# Designing a minibinder for a halobacterial helicase

The target is a putative DNA helicase from Halobacteria, possibly just one domain of it.

Target sequence: MAAQRIGDLDGMDPDALPEPLRDPVAFVDPDGARVGNTNPAEADRVAEIVDQFVAAGVDPDDIGVIAPFRAQVAEITRRVDATVDTVDRFQGSSEEVIVVSFVATGDLDGPIYEDPRRMNVALTRAKKSLVLVGDADALGSDPFYARMLDWARR

Starting binder sequence: QFYLPDPNFTPLQREAFEFFMEYSFGMNPKEFLQALEDGKESEIRKYAKEDYDFTDKDFDKLVKVVKKLQ

Modelled complex:
């Protein structure tokens, strides 16, 4: 059984995507730090990833970005031409491409990280491509997120 | 409380949901349904309600949609 891939979209050029983004699930770990409820390095990398999908032929209306805090949503919204919202506000819609910014570096500080149910919503929004953007060390410190990273790397 | 698979899920969406099922219940969807048929529904329902704040309606909906994904 072949997995559906982003390259199945009409007008899409999969060779225009960098290698990590050609897989249905990708994990990207920018070098940065959480500042309050933002992570500017993640916001920059998310914008780069959105631009790479658009350059490969994906309509911005088919791209969604999810972040755990409204402050990070605001940072990403300034940088992208795509739908950006929190997990709770994003439910009920699926997009061809979903990019998730996890924000945390060091401690997983915030109630959002303690609730796998909300991450289920985020992880199940992507029809064809899911890109997880976060700090592997911080995420790997929690059993759920460690297993999510293992899942994403296969 | 929003662990609702959709019968129209793509393969990627199903894979993500199965990851969540395995983490939450220790079971993939087929194992989940088999456990219900094996008489373990009360036990699993109680676990979902206590550990994941499911209502009975949430659990009934989960069962219904998981059956359709088969």
């Amino acid at each position: 059984m072949a997995a559906q891939r982003i390259g199945d979209l009409d007008g899409m050029d999969p060779d225009a995507l960098p290698e990590p983004l050609r897989d249905p699930v990708a994990f990207v770990d920018p070098d940065g730090a959480r500042v309050g409820n933002t992570n500017p390095a993640e916001a920059d990398r998310v914008a780069e990833i959105v631009d790479q999908f658009v350059a490969a032929g994906v309509d911005p209306d088919d791209i969604g970005v999810i972040a755990p805090f409204r402050a990070q949503v605001a940072e990403i919204t300034r940088r992208v031409d795509a739908t950006v919202d929190t997990v709770d506000r994003f439910q009920g819609s699926s997009e061809e491409v979903i990019v998730v910014s996890f924000v945390a570096t060091g401690d997983l500080d915030g109630p959002i990280y303690e609730d796998p149910r909300r991450m289920n919503v985020a992880l199940t929004r992507a029809k064809k491509s899911l890109v997880l953007v976060g700090d592997a060390d911080a995420l790997g410190s929690d059993p759920f997120y460690a297993r999510m990273l293992d899942w994403a790397r296969r | 409380q929003f662990y609702l698979p959709d019968p129209n899920f793509t393969p990627l969406q199903r894979e993500a949901f199965e990851f969540f099922m395995e983490y939450s219940f220790g079971m993939n969807p087929k194992e989940f349904l088999q456990a219900l048929e094996d008489g373990k529904e009360s036990e699993i329902r109680k676990y979902a309600k206590e550990d994941y704040d499911f209502t009975d309606k949430d659990f009934d909906k989960l069962v219904k949609v998981v059956k359709k994904l088969q």

All structures and binding effects here are model predictions, and experiments might show something different.

## L12F

Problem: Binder Leu12, in the first helix, rests against target Ala126, Lys127, Lys128 and Ser129. How does phenylalanine fare there?

Solution: The calculation disfavors it, so the starting sequence remains the working design. The variant cannot be placed reliably on the target, perhaps because a rigid ring fits this spot less well than leucine.

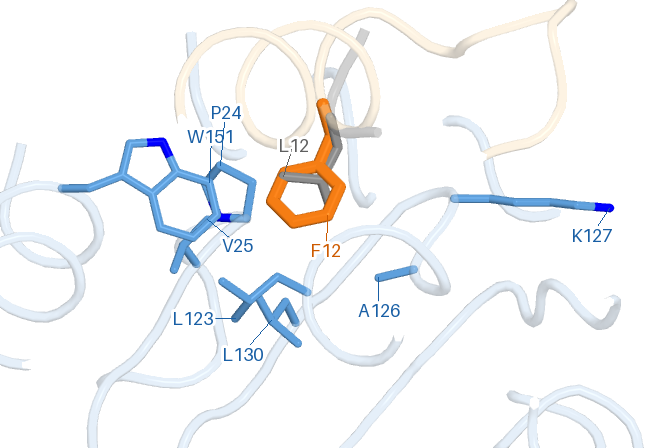
L12F, with the old side chain gray, the new one orange and target residues blue, including Ala126, Lys127 and Trp151. Here and below, any dashes link polar atoms that lie close in one sampled model; the text goes by what most predictions agree on, which may be fewer bonds.

## F9Y

Problem: Binder Phe9, in a loop, only grazes target Thr124. What does adding a hydroxyl do?

Solution: F9Y is favored by the calculation and joins the working design. Tyr9 settles more fully against Thr124, and its hydroxyl may suit this polar patch.

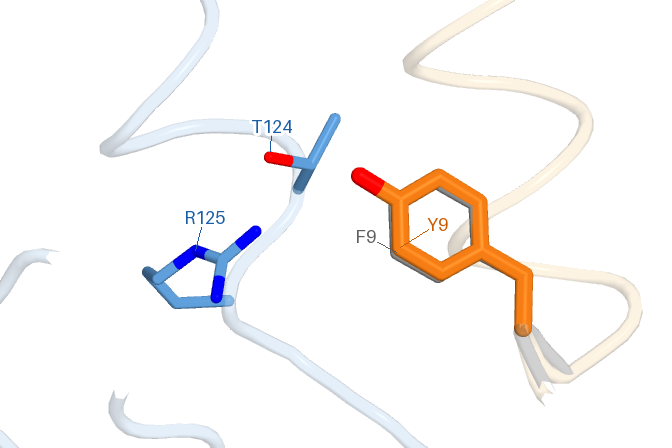
F9Y beside target Thr124 and Arg125.

## F19M and Y52W

Problem: Binder Phe19, in the first helix, contacts target Leu123, Phe144, Arg147, Met148 and Trp151. Binder Tyr52, in the third, lies against target Arg117. What happens when both change?

Solution: The calculation favors the pair, and both are carried forward. Met19 keeps those neighbors except Leu123, while binder Glu15 picks up contact with target Trp151. Trp52 reaches target Pro116 as well as Arg117, and its backbone hydrogen-bonds to the arginine. Flexible methionine may fit the largely hydrophobic patch well, or the broader ring may help, but their shares cannot be separated.

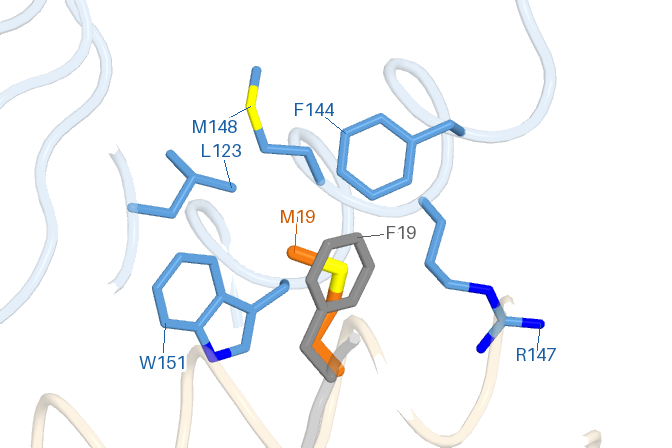
F19M among target Leu123, Phe144, Arg147, Met148 and Trp151.

## Q1H and F20N

Problem: Binder Gln1 brushes target Gln91, while binder Phe20, in the first helix, covers target Pro116, Arg117, Asn120 and Phe144. How does the double mutation compare?

Solution: The calculation finds little difference, and neither mutation is kept. His1 has no lasting contact. Asn20 touches only target Asn120, hydrogen-bonding to its backbone. Binder Tyr3 and Tyr9 gain hydrogen bonds to target Asn120 and Arg125, respectively, while Trp52 loses its Pro116 contact and its bond to Arg117. Gains and losses may roughly cancel.

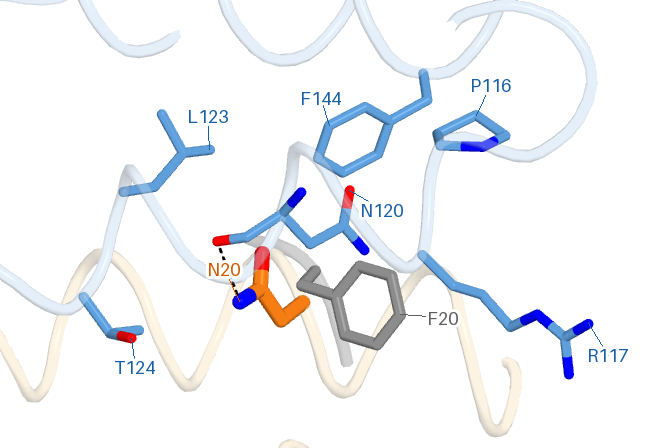
F20N near target Pro116, Arg117, Asn120 and Phe144.

## Y23N

Problem: Binder Tyr23, in the first helix, lies across target Pro116, Pro143, Phe144 and Arg147. What does asparagine do in its place?

Solution: It is strongly disfavored by the calculation, and Tyr23 stays. Asn23 still touches Phe144 and Arg147 and hydrogen-bonds to the Phe144 backbone, but misses both prolines. Binder Met19 and Phe20 also lose Phe144. A small amide probably cannot replace the ring's broad nonpolar surface.

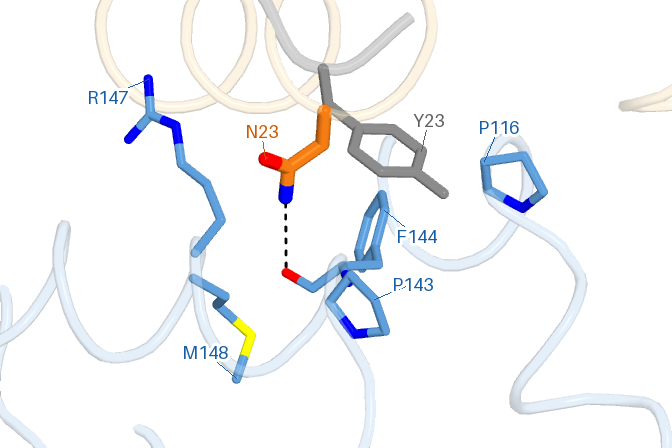
Y23N with target Pro116, Pro143, Phe144 and Arg147.

## L12Y

Problem: Binder Leu12 sits along the target stretch from Ala126 to Ser129. What is the effect of tyrosine here?

Solution: The calculation strongly disfavors L12Y, and leucine is retained. No dependable binding arrangement emerges. As with phenylalanine, the ring may be the wrong size or shape.

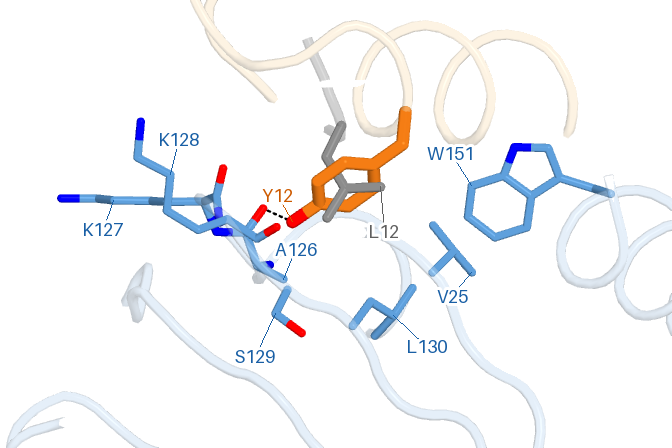
L12Y beside target Ala126, Lys127, Lys128 and Ser129.

## W52F

Problem: Binder Trp52 leans on target Pro116 and Arg117, with a hydrogen bond from its own backbone to the arginine. How does phenylalanine compare?

Solution: This variant is heavily disfavored by the calculation and is dropped. Phe52 keeps the backbone bond but no longer nestles against either residue, and binder Phe20 loses target Phe144. A smaller ring with no polar group may be a poorer partner for Arg117.

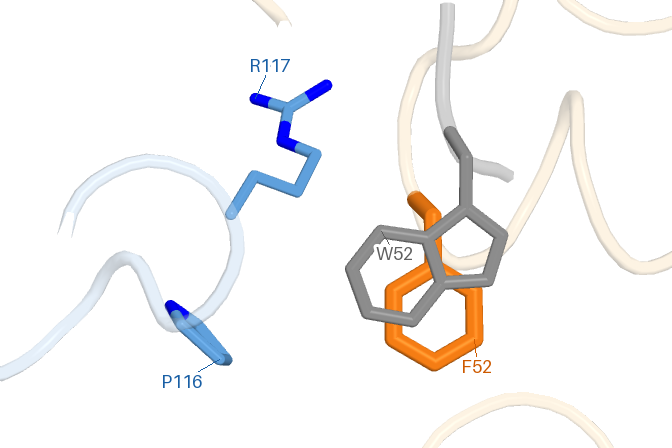
W52F next to target Pro116 and Arg117.

## N8G

Problem: Binder Asn8, in a loop, makes no consistent contact with the target. What follows from changing it to glycine?

Solution: The calculation disfavors N8G by a wide margin, so Asn8 stays. Gly8 makes no lasting contact either, and small shifts elsewhere do not explain the result. Glycine may loosen the loop leading into the first helix.

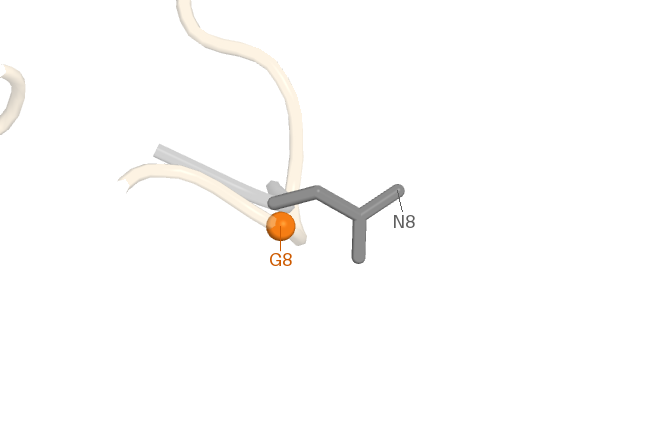
N8G, with no target residue near enough to be drawn.

## L12E

Problem: Binder Leu12's neighbors include target Lys127 and Lys128. How does a negative charge fare beside them?

Solution: Glutamate is strongly disfavored by the calculation and is not adopted. The variant's position on the target is uncertain. Despite the nearby lysines, the site probably rewards leucine's nonpolar fit more than an opposite charge.

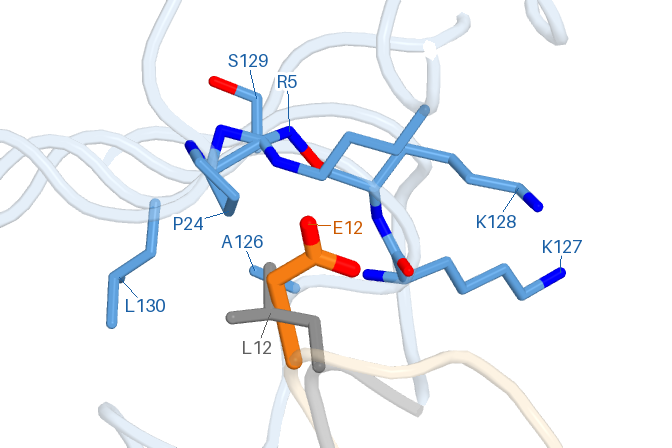
L12E superimposed on the earlier design's pose, near target Ala126, Lys127, Lys128 and Ser129.

## Y23Q

Problem: Binder Tyr23 spans target Pro116, Pro143, Phe144 and Arg147. What happens with glutamine, a longer amide than asparagine?

Solution: The calculation disfavors it, leaving the working design unchanged. Gln23 reaches Phe144 and Arg147 but neither proline, and binder Met19 and Phe20 again lose Phe144. The ring seems to support its neighbors' contacts as well as its own.

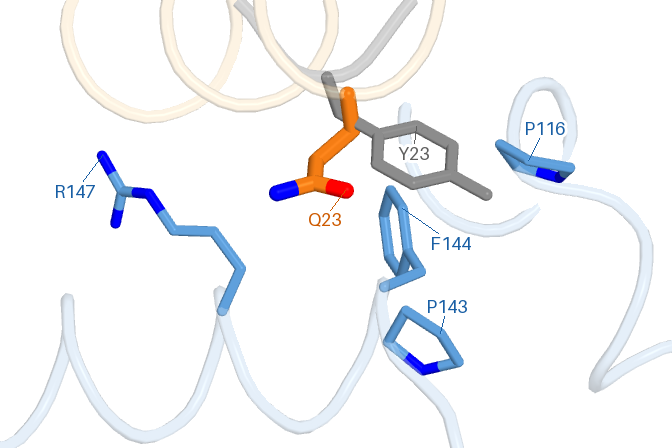
Y23Q with target Pro116, Pro143, Phe144 and Arg147.

## Y9K and E15L

Problem: Binder Tyr9 touches target Thr124, and binder Glu15, in the first helix, touches target Trp151. How do lysine and leucine fare together?

Solution: The pair is strongly disfavored by the calculation, and both are discarded. The model cannot dock the variant with any certainty. Lys9 could be repelled by nearby target Arg125, and Leu15 removes a negative charge near target Arg154, but either might be responsible.

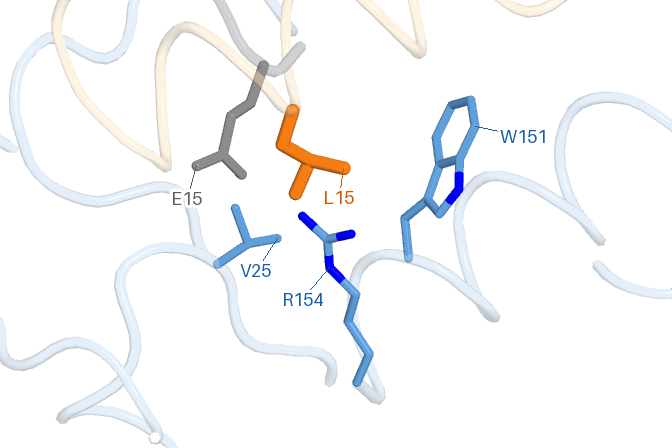
E15L near target Val25, Trp151 and Arg154.

## M19W and Y23D

Problem: Binder Met19 contacts target Phe144, Arg147, Met148 and Trp151, next to binder Tyr23 on Pro116, Pro143, Phe144 and Arg147. What comes of enlarging one and making the other acidic?

Solution: The calculation disfavors the combination, so neither is kept. Trp19 adds target Leu123, and Asp23 forms a salt bridge with Arg147 but loses tyrosine's other partners. Binder Glu15, Ala16 and Phe20 also shed contacts. Crowding by tryptophan, loss of the tyrosine ring, or both could be the cause.

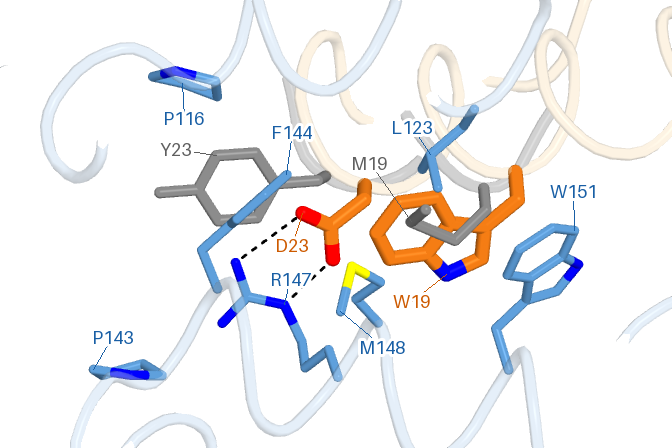
M19W and Y23D among target Pro116, Leu123, Phe144, Arg147, Met148 and Trp151.

## L12N and E15A

Problem: Binder Leu12 lines target Ala126 through Ser129, and binder Glu15 meets target Trp151. What is the effect of asparagine and alanine at these positions?

Solution: This variant is sharply disfavored by the calculation and is set aside. Asn12 gives up leucine's close fit, instead touching target Gln4 and hydrogen-bonding to the backbones of Gln4 and Lys128. Ala15 hardly reaches Trp151. The new bonds apparently do not repay the lost packing, though neither mutation can be blamed alone.

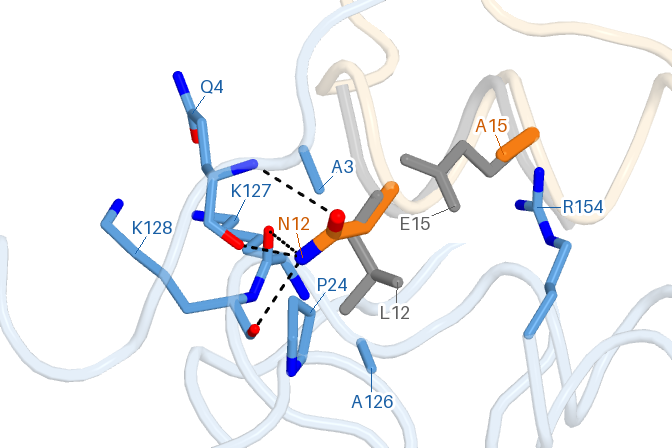
L12N and E15A near target Gln4, Ala126, Lys127, Lys128 and Arg154.

## F20N and W52Y

Problem: Binder Phe20 covers target Pro116, Arg117, Asn120 and Phe144, while binder Trp52 contacts Pro116 and Arg117. What happens when Asn20 is paired with a return to Tyr52?

Solution: The calculation favors this pair, and both enter the working design. Asn20 lies against target Asn120 and hydrogen-bonds to its backbone, while Tyr52 both touches and hydrogen-bonds to Arg117. Binder Tyr9 gains a bond to target Arg125, and Leu12 exchanges target Lys127 for Trp151. Polar partners may suit this region. Since F20N with Q1H made little difference, the benefit may depend on the combination.

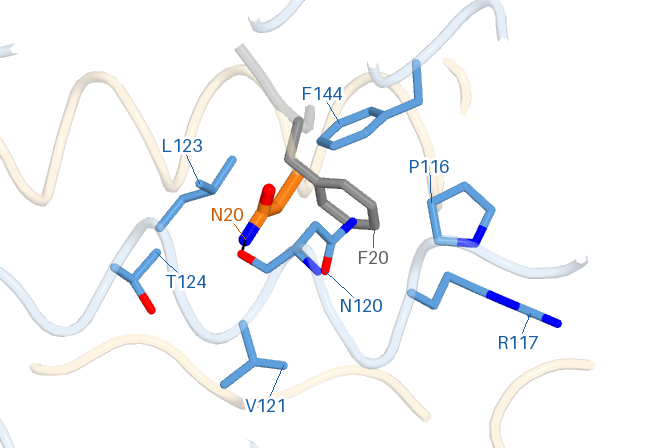
F20N near target Pro116, Arg117, Asn120 and Thr124.

## Y3H

Problem: Binder Tyr3, in a loop, contacts target Gln91, Val121 and Arg125 and hydrogen-bonds to the Gln91 backbone. How does histidine fare?

Solution: Y3H is favored by the calculation and is carried forward. His3 keeps the bond and the contacts with Gln91 and Val121, but leaves Arg125. Binder Asn20 gains a further hydrogen bond to target Asn120. The smaller ring may let the binder settle more comfortably.

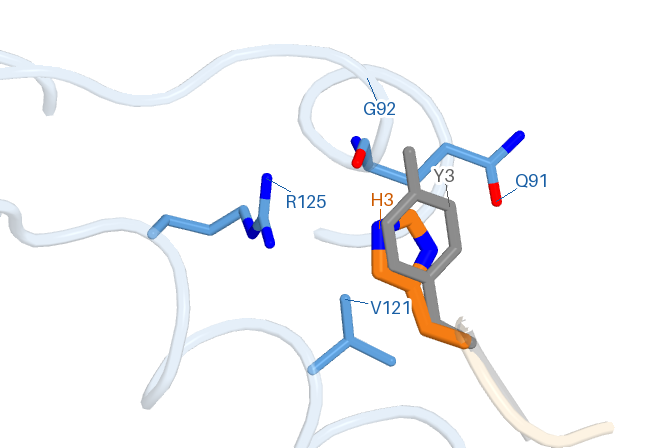
Y3H beside target Gln91, Gly92, Val121 and Arg125.

## Y23D

Problem: Binder Tyr23 now rests on target Pro116, Arg117 and Phe144. What does aspartate do on its own?

Solution: The calculation disfavors the mutation, and tyrosine remains. Asp23 touches only Phe144 and forms no salt bridge, despite the nearby arginines. As with the amides, lost aromatic surface is the likely cost.

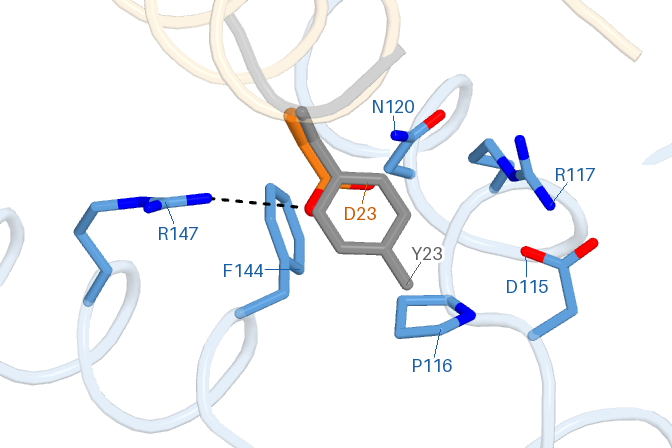
Y23D near target Pro116, Arg117, Phe144 and Arg147.

## The resulting design

The best design overall differs from the start by Y3H, F9Y, F19M and F20N. The calculation strongly favors it over the starting binder and models its interface with confidence.

Final binder sequence: QFHLPDPNYTPLQREAFEMNMEYSFGMNPKEFLQALEDGKESEIRKYAKEDYDFTDKDFDKLVKVVKKLQ

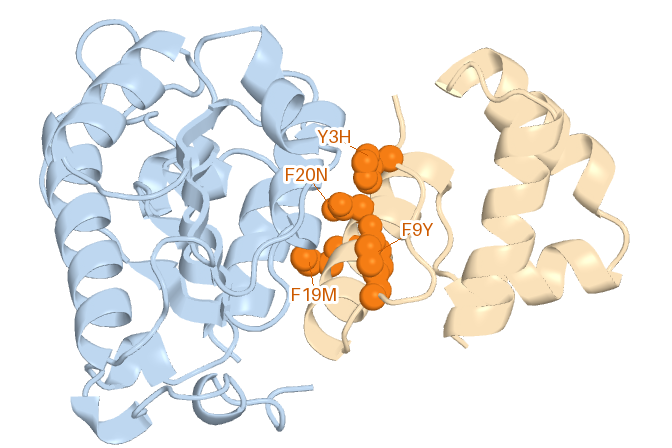
The whole final complex, with the target pale blue, the binder pale orange and the side chains that differ from the start as orange spheres.

## What this target wants from a binder

The predictions favor a first helix with well-fitted nonpolar side chains. Binder Leu12 lies against target Ala126, Lys128, Ser129 and Trp151, and Ala16 against Leu123, Thr124 and Trp151. Met19, introduced only alongside another mutation, meets Arg147 and Trp151. Position 23 does best with tyrosine's ring over target Pro116, Arg117 and Phe144.

Around these, the predictions favor polar partners. Binder His3 hydrogen-bonds to the backbone of target Gln91, Tyr9 to Arg125, Asn20 to Asn120 and Tyr52 to Arg117. Binder Glu15 bonds to target Trp151 and forms a salt bridge with Arg154. Binder Thr10 and Gln13, never varied, add bonds to the target's Lys127 backbone and to Ser94 and the Thr124 backbone, respectively.

The calculations argue against aromatic or acidic residues at binder position 12, amides or aspartate at 23, phenylalanine at 52 and glycine at 8. Both double mutations that remove Glu15 are also disfavored. A nearby lysine or arginine on the target is not enough reason to trade a well-packed side chain for an acid.